# Side-chain choices in a minibinder against a YhcG N-terminal domain

A largely helical surface that mixes aliphatic and aromatic side chains with amides and acids poses a double problem. A binder must shield the nonpolar groups from water without crowding them, while leaving each polar group either solvated or paired. The site considered here, on a YhcG N-terminal domain-containing protein from Enterobacterales, is such a surface.

Target sequence: MLSNSIRPQYTIYYLGAKLIQCIREQASSTLDSIDLFDKFRKKTTSKITFVQYMYTLNWLYLLDLIELNENGDIVICF

Starting minibinder, 83 residues: HEKQKRALRVFFSILKALRENKEVLEMSEEEFRKFAEKKFREEGVYREAFVKFLVGLHKYIREGSFEKMVEFMPESIIEAENE

Modelled complex:
Amino acid sequence: MLSNSIRPQYTIYYLGAKLIQCIREQASSTLDSIDLFDKFRKKTTSKITFVQYMYTLNWLYLLDLIELNENGDIVICF
Amino acid sequence: HEKQKRALRVFFSILKALRENKEVLEMSEEEFRKFAEKKFREEGVYREAFVKFLVGLHKYIREGSFEKMVEFMPESIIEAENE
Repeated sequence: MLSNSIRPQYTIYYLGAKLIQCIREQASSTLDSIDLFDKFRKKTTSKITFVQYMYTLNWLYLLDLIELNENGDIVICF
Repeated sequence: HEKQKRALRVFFSILKALRENKEVLEMSEEEFRKFAEKKFREEGVYREAFVKFLVGLHKYIREGSFEKMVEFMPESIIEAENE
């Protein structure tokens, strides 16, 4: 019997990959955090919450893929 | 909008402190919890979920246990906000 499992598209790995794709589609190396959130929701699902977005950003930060500047904008490091 | 941006700034300031400030990393779990709570409350953006996540991350970094971090974040990301 298979247990209930989290769909792969809702894991931090999947959401992280989708957020990277959103970032790569941008023309700028510095992104507004709210604009990116809106684009992330459009690329995945409008049900993505702000908390889930924050967790996904944190994952990318721990991988040294992004930083935040003094204005609170997201700085691309790749 | 503004509230979300403030929450992100606070969240990342604490992440930066964990990476750059040994005093923050060396805090006990309770000291770090209070530190994080204060930072969010000062900006009017406190949420238990934010602090719980950061406490789990602090613990993961100190103990080197990926399982502790995953245990802290085990659920589907989609379900969290409606709580």

All structures and outcomes below are computed with a structural model, so they are plausible predictions that no measurement has confirmed. Each trial makes one mutation in the template, meaning the best binder so far, and only a mutation that improves on it is carried forward.

Trial 1. With F66→L, in helix 5, the binder is predicted to bind more tightly. The starting design cannot be placed reliably on the target, whereas the leucine variant can. Yet L66 makes no lasting contact with the target, so the benefit may be indirect, perhaps through better packing within the binder. This variant becomes the template.

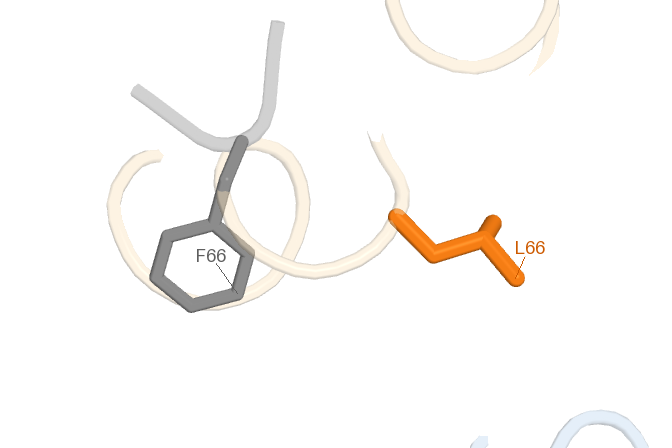
F66→L, with the old binder laid onto the new pose, the old side chain gray and the new one orange; target residues, blue in close-ups, are too distant to appear here. Each close-up shows one of several predicted models, with close polar atoms joined by dashes; the text counts only contacts that most of the models share.

Trial 2. K5→T, in helix 1, underperforms in silico. The lysine forms a salt bridge with target D32 and rests against target I34, while the threonine variant has no dependable binding mode. A short, neutral side chain probably cannot replace either the charge or the reach of lysine.

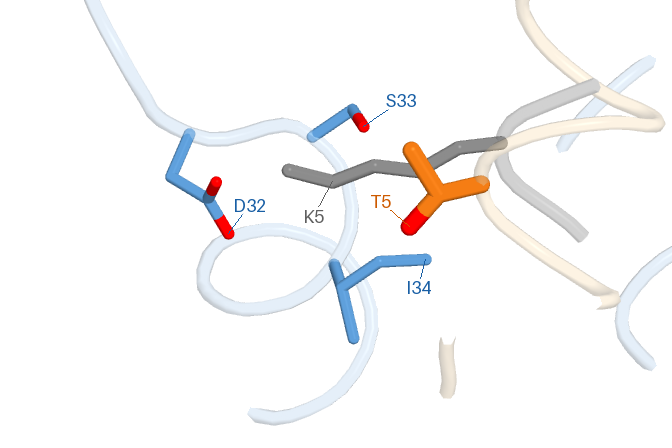
K5→T beside target D32, S33 and I34.

Trial 3. Predicted affinity also decreases with K5→Y, and the binder's placement again becomes uncertain. Tyrosine offers ample nonpolar surface for target I34 but no positive charge for target D32. Since a small and a large neutral residue both fall short, the salt bridge is the likely common loss. The template keeps K5.

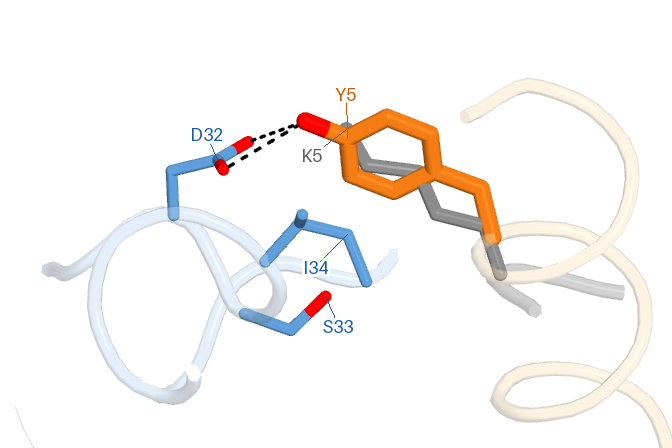
K5→Y beside target D32, S33 and I34.

Trial 4. E71→I, in helix 5, leaves predicted affinity about the same. The glutamate only grazes target M1, and the isoleucine finds no regular partner. Binder M73 also loses its contact with target I12. Extra hydrophobicity seems to offer little at so peripheral a position, and E71 stays.

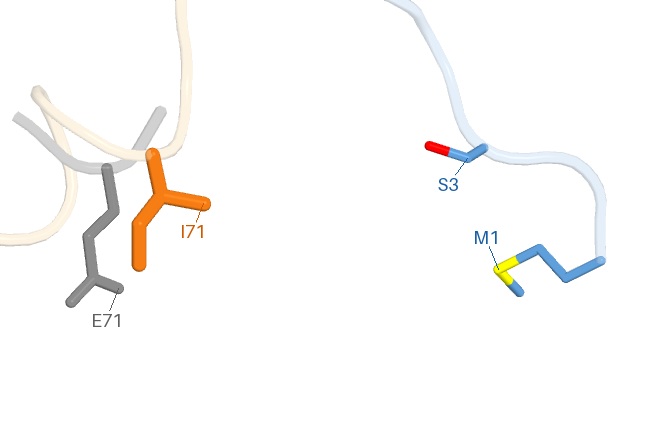
E71→I with target M1 and S3.

Trial 5. The modelled interaction is essentially unchanged by L15→I, in helix 1. Both isomers lie against target N58 and Y61, which suggests that this patch accepts either branching pattern. Binder F12 gains a contact with target N58, to no clear advantage, so the template retains leucine.

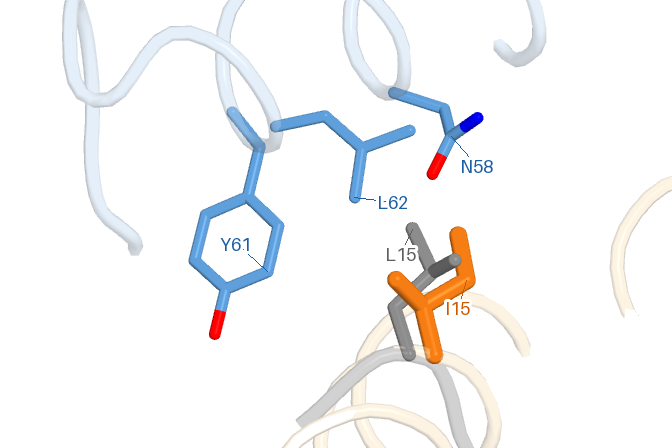
L15→I with target N58, Y61 and L62.

Trial 6. The modelled interface deteriorates with V70→Y, in helix 5. Valine sits against a hydrophobic cluster of target I12, Y13 and W59, whereas the tyrosine variant has no well-defined position on the target. The much larger phenolic side chain may crowd the two aromatic residues already there. V70 is kept.

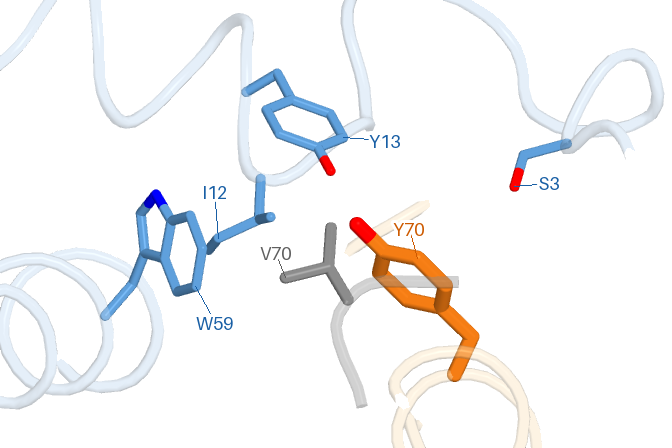
V70→Y, with the variant laid onto the earlier pose, near target S3, I12, Y13 and W59.

Trial 7. The L8→W variant, altered in helix 1, is predicted to bind more weakly. Leucine nestles against target F50 and M54, but with tryptophan no reliable complex emerges. Both residues are hydrophobic, so the likely difficulty is the size and rigidity of the indole ring. The mutation is set aside.

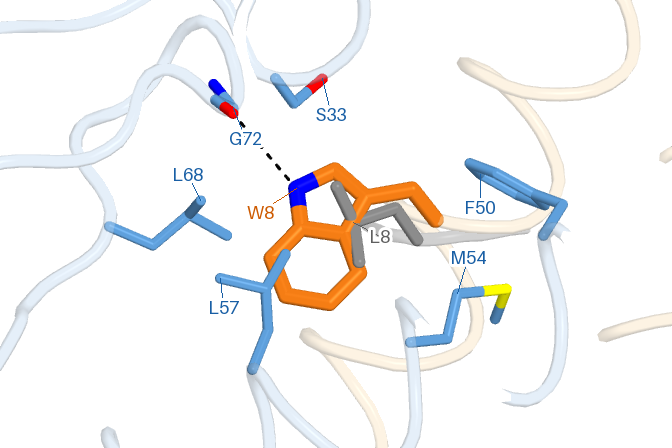
L8→W among target S33, F50, M54, L57, L68 and G72.

Trial 8. L8→V performs on a par with the template in silico. Valine keeps the contacts with target F50 and M54 and adds target S33 and L68. Nearby packing shifts both ways: binder A7 gains target F50, for example, while binder F11 loses target Y55. A smaller aliphatic residue thus appears acceptable, but L8 remains.

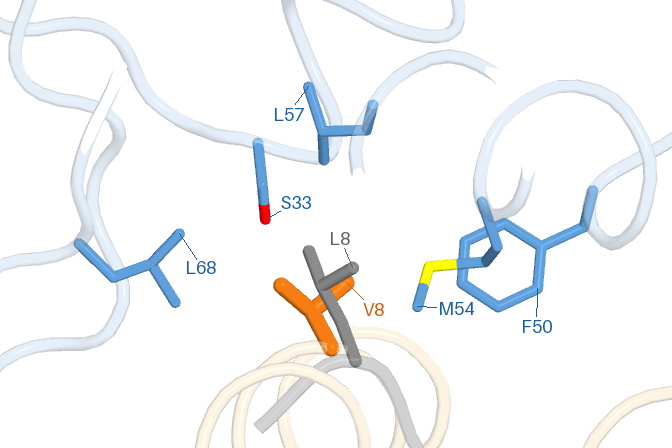
L8→V among target S33, F50, M54, L57 and L68.

Trial 9. With H1→Y, at the binder's amino terminus, the modelled interaction gets weaker. Histidine leans on target I34, and the tyrosine variant cannot be positioned with confidence. Tyrosine could in principle make similar packing, so the contacts do not explain the loss. H1 stays.

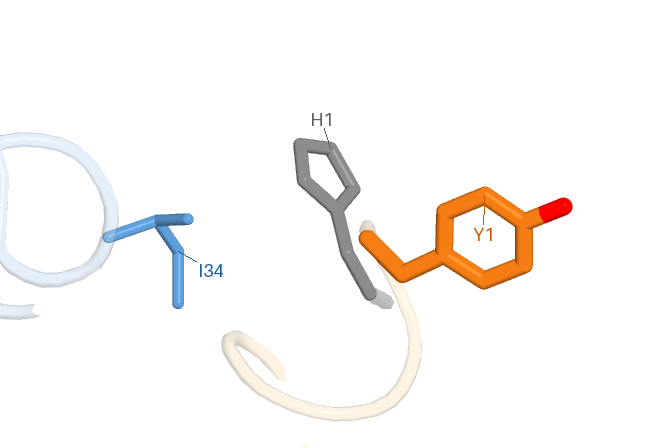
H1→Y next to target I34.

Trial 10. V70→G makes little difference to predicted affinity. Glycine only brushes target I12, Y13 and W59, against which valine packs. Taken with the tyrosine result, this suggests that avoiding excess bulk matters more here than filling the space. The template keeps valine.

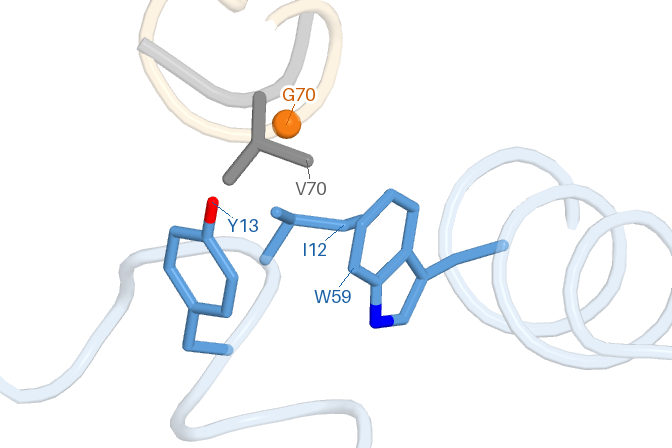
V70→G facing target I12, Y13 and W59.

Trial 11. Predicted affinity decreases sharply with L8→K. In place of leucine's fit against target F50 and M54, there is no trustworthy arrangement of the two proteins. Burying an ammonium group among nonpolar residues is costly, which may explain why lysine fares worse than bulky tryptophan while valine is tolerated. L8 is retained.

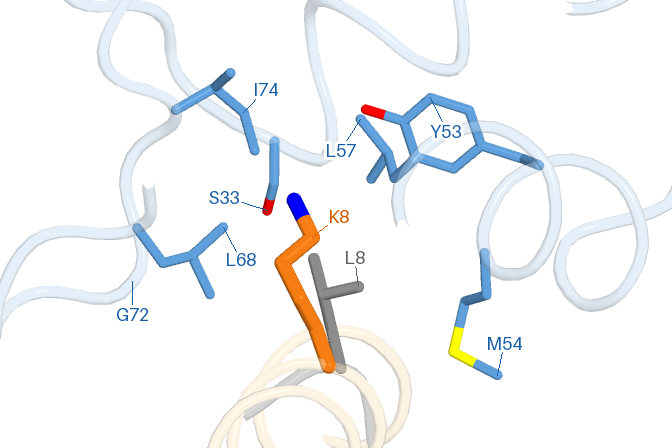
L8→K, with the variant laid onto the earlier pose, among target residues including M54, L57 and L68.

Trial 12. The modelled interface improves greatly with E81→Q, in helix 5. Glutamate only skims target T49 and V51. Glutamine hydrogen-bonds to the backbone of target K47 and to target Q52, against which it also packs. Its amide can donate hydrogen bonds, unlike a carboxylate, and is easier to desolvate, which probably accounts for the gain. Elsewhere, binder A7 reaches target M54, and binder L8 and R9 reach target L68, while the losses include a hydrogen bond from the backbone of binder A49 to target Y55. The template now carries L66 and Q81.

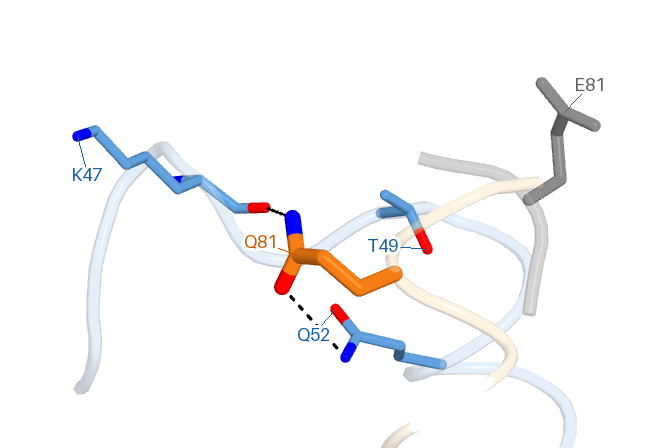
E81→Q, with the old binder laid onto the new pose, near target K47, T49 and Q52.

Trial 13. The reversion L66→F underperforms by a wide margin in silico. Neither residue touches the target consistently, but other contacts move. Binder A7, R9 and F12 lose target M54, L68 and I66, respectively, while the gains include the hydrogen bond from binder A49 to target Y55. Leucine is thus preferred in two backgrounds, possibly because it affects how the binder's helices sit together, and it is kept.

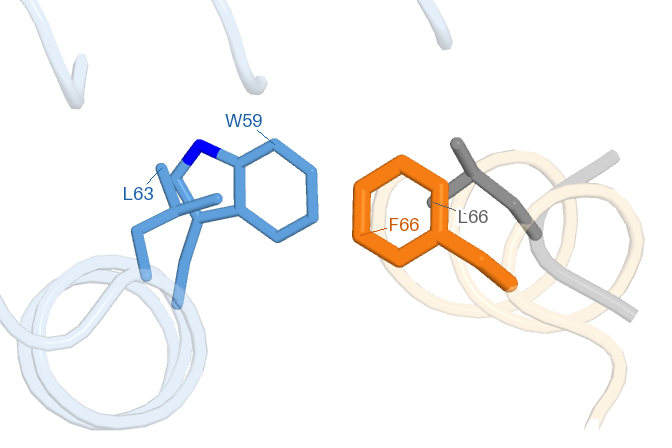
L66→F with target W59 and L63.

Trial 14. F12→M, in helix 1, makes the modelled interaction much weaker. Phenylalanine spans target L57, Y61, I66 and L68, whereas methionine reaches only Y61 and L68. A broad, rigid ring seems to bridge the target's helix and strand as a thin, flexible chain cannot. New contacts from binder L57 and V70 to target L62 and W59 do not compensate, and F12 stays.

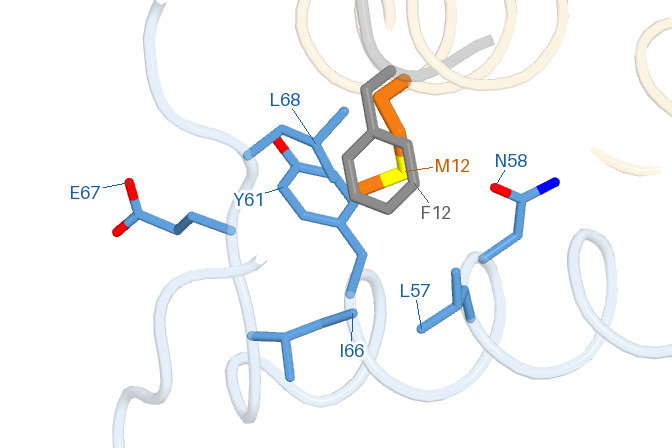
F12→M among target L57, N58, Y61, I66, E67 and L68.

Trial 15. Predicted affinity increases with P74→Q, in helix 5. Proline lies against target P8, Q9 and I12, while glutamine meets target T11 and hydrogen-bonds to the backbone of target I12. Binder F53, M69 and V70 gain contacts with target N58, L62 and W59, although binder I77 and I78 lose target Q52 and P8. The benefit may come from the new hydrogen bond, from removing a proline within a helix, or from both. Q74 joins the template.

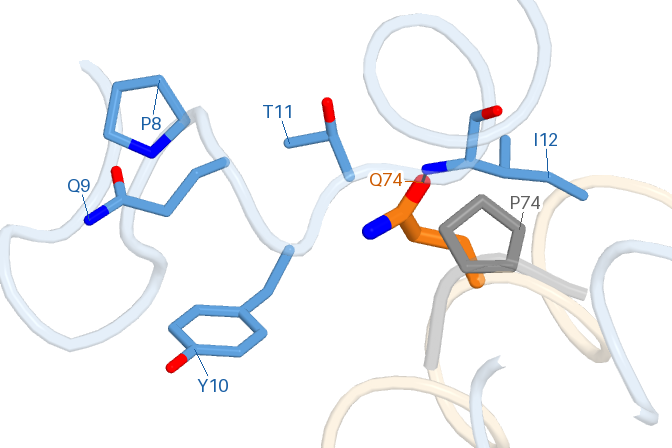
P74→Q alongside target P8, Q9, Y10, T11 and I12.

Trial 16. E83→Q, at the binder's carboxyl terminus, leaves the modelled interaction about as strong as before. Glutamate touches target V51, and glutamine has no persistent contact. Exchanging an acid for an amide seems to gain nothing where the amide finds no partner, so E83 remains.

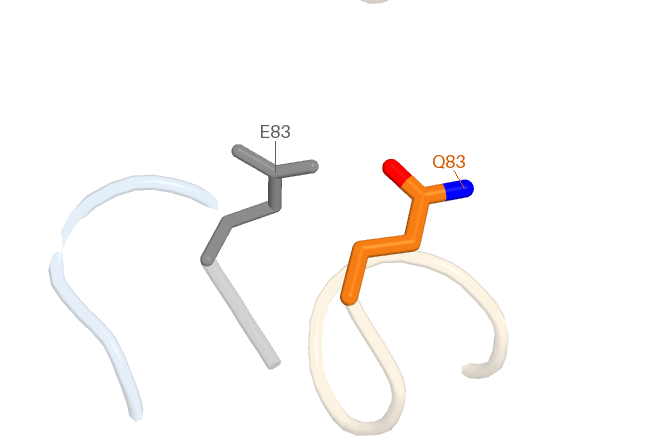
E83→Q, with the old binder laid onto the new pose and no target residue near enough to draw.

The best design of the series is that of trial 15, which combines F66→L, P74→Q and E81→Q. It has a confidently modelled interface and is predicted to bind far more tightly than the starting design.

Its sequence: HEKQKRALRVFFSILKALRENKEVLEMSEEEFRKFAEKKFREEGVYREAFVKFLVGLHKYIREGSLEKMVEFMQESIIEAQNE

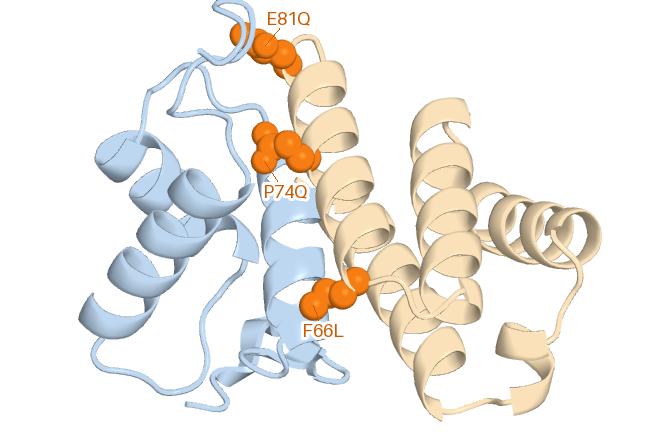
The whole final complex, with the target pale blue, the binder pale orange and the side chains that differ from the start as orange spheres.

The predictions favor a binder that covers this target's nonpolar surface mainly with helices 1 and 5. Helix 1 does best with a modest aliphatic residue at position 8, facing target M54, and phenylalanine at 12, across target L57, Y61, I66 and L68. Leucine or isoleucine serves at 15. Lysine at 5 pairs with target D32, and histidine is preferred to tyrosine at 1. Binder F11, F50, F53, M73 and I77 add packing, and binder R19 pairs with target D64, although no trial tests these positions.

In helix 5, the predictions favor a small residue at 70, leucine at 66, and glutamine at 74 and 81. Binder Q74 hydrogen-bonds to the target backbone. Binder Q81 does so when introduced, but it is not among the final design's steady contacts, so its lasting role is less certain. The choices to avoid, by these predictions, are lysine or a large ring at 8, tyrosine at 70, loss of the positive charge at 5, methionine at 12 and phenylalanine at 66.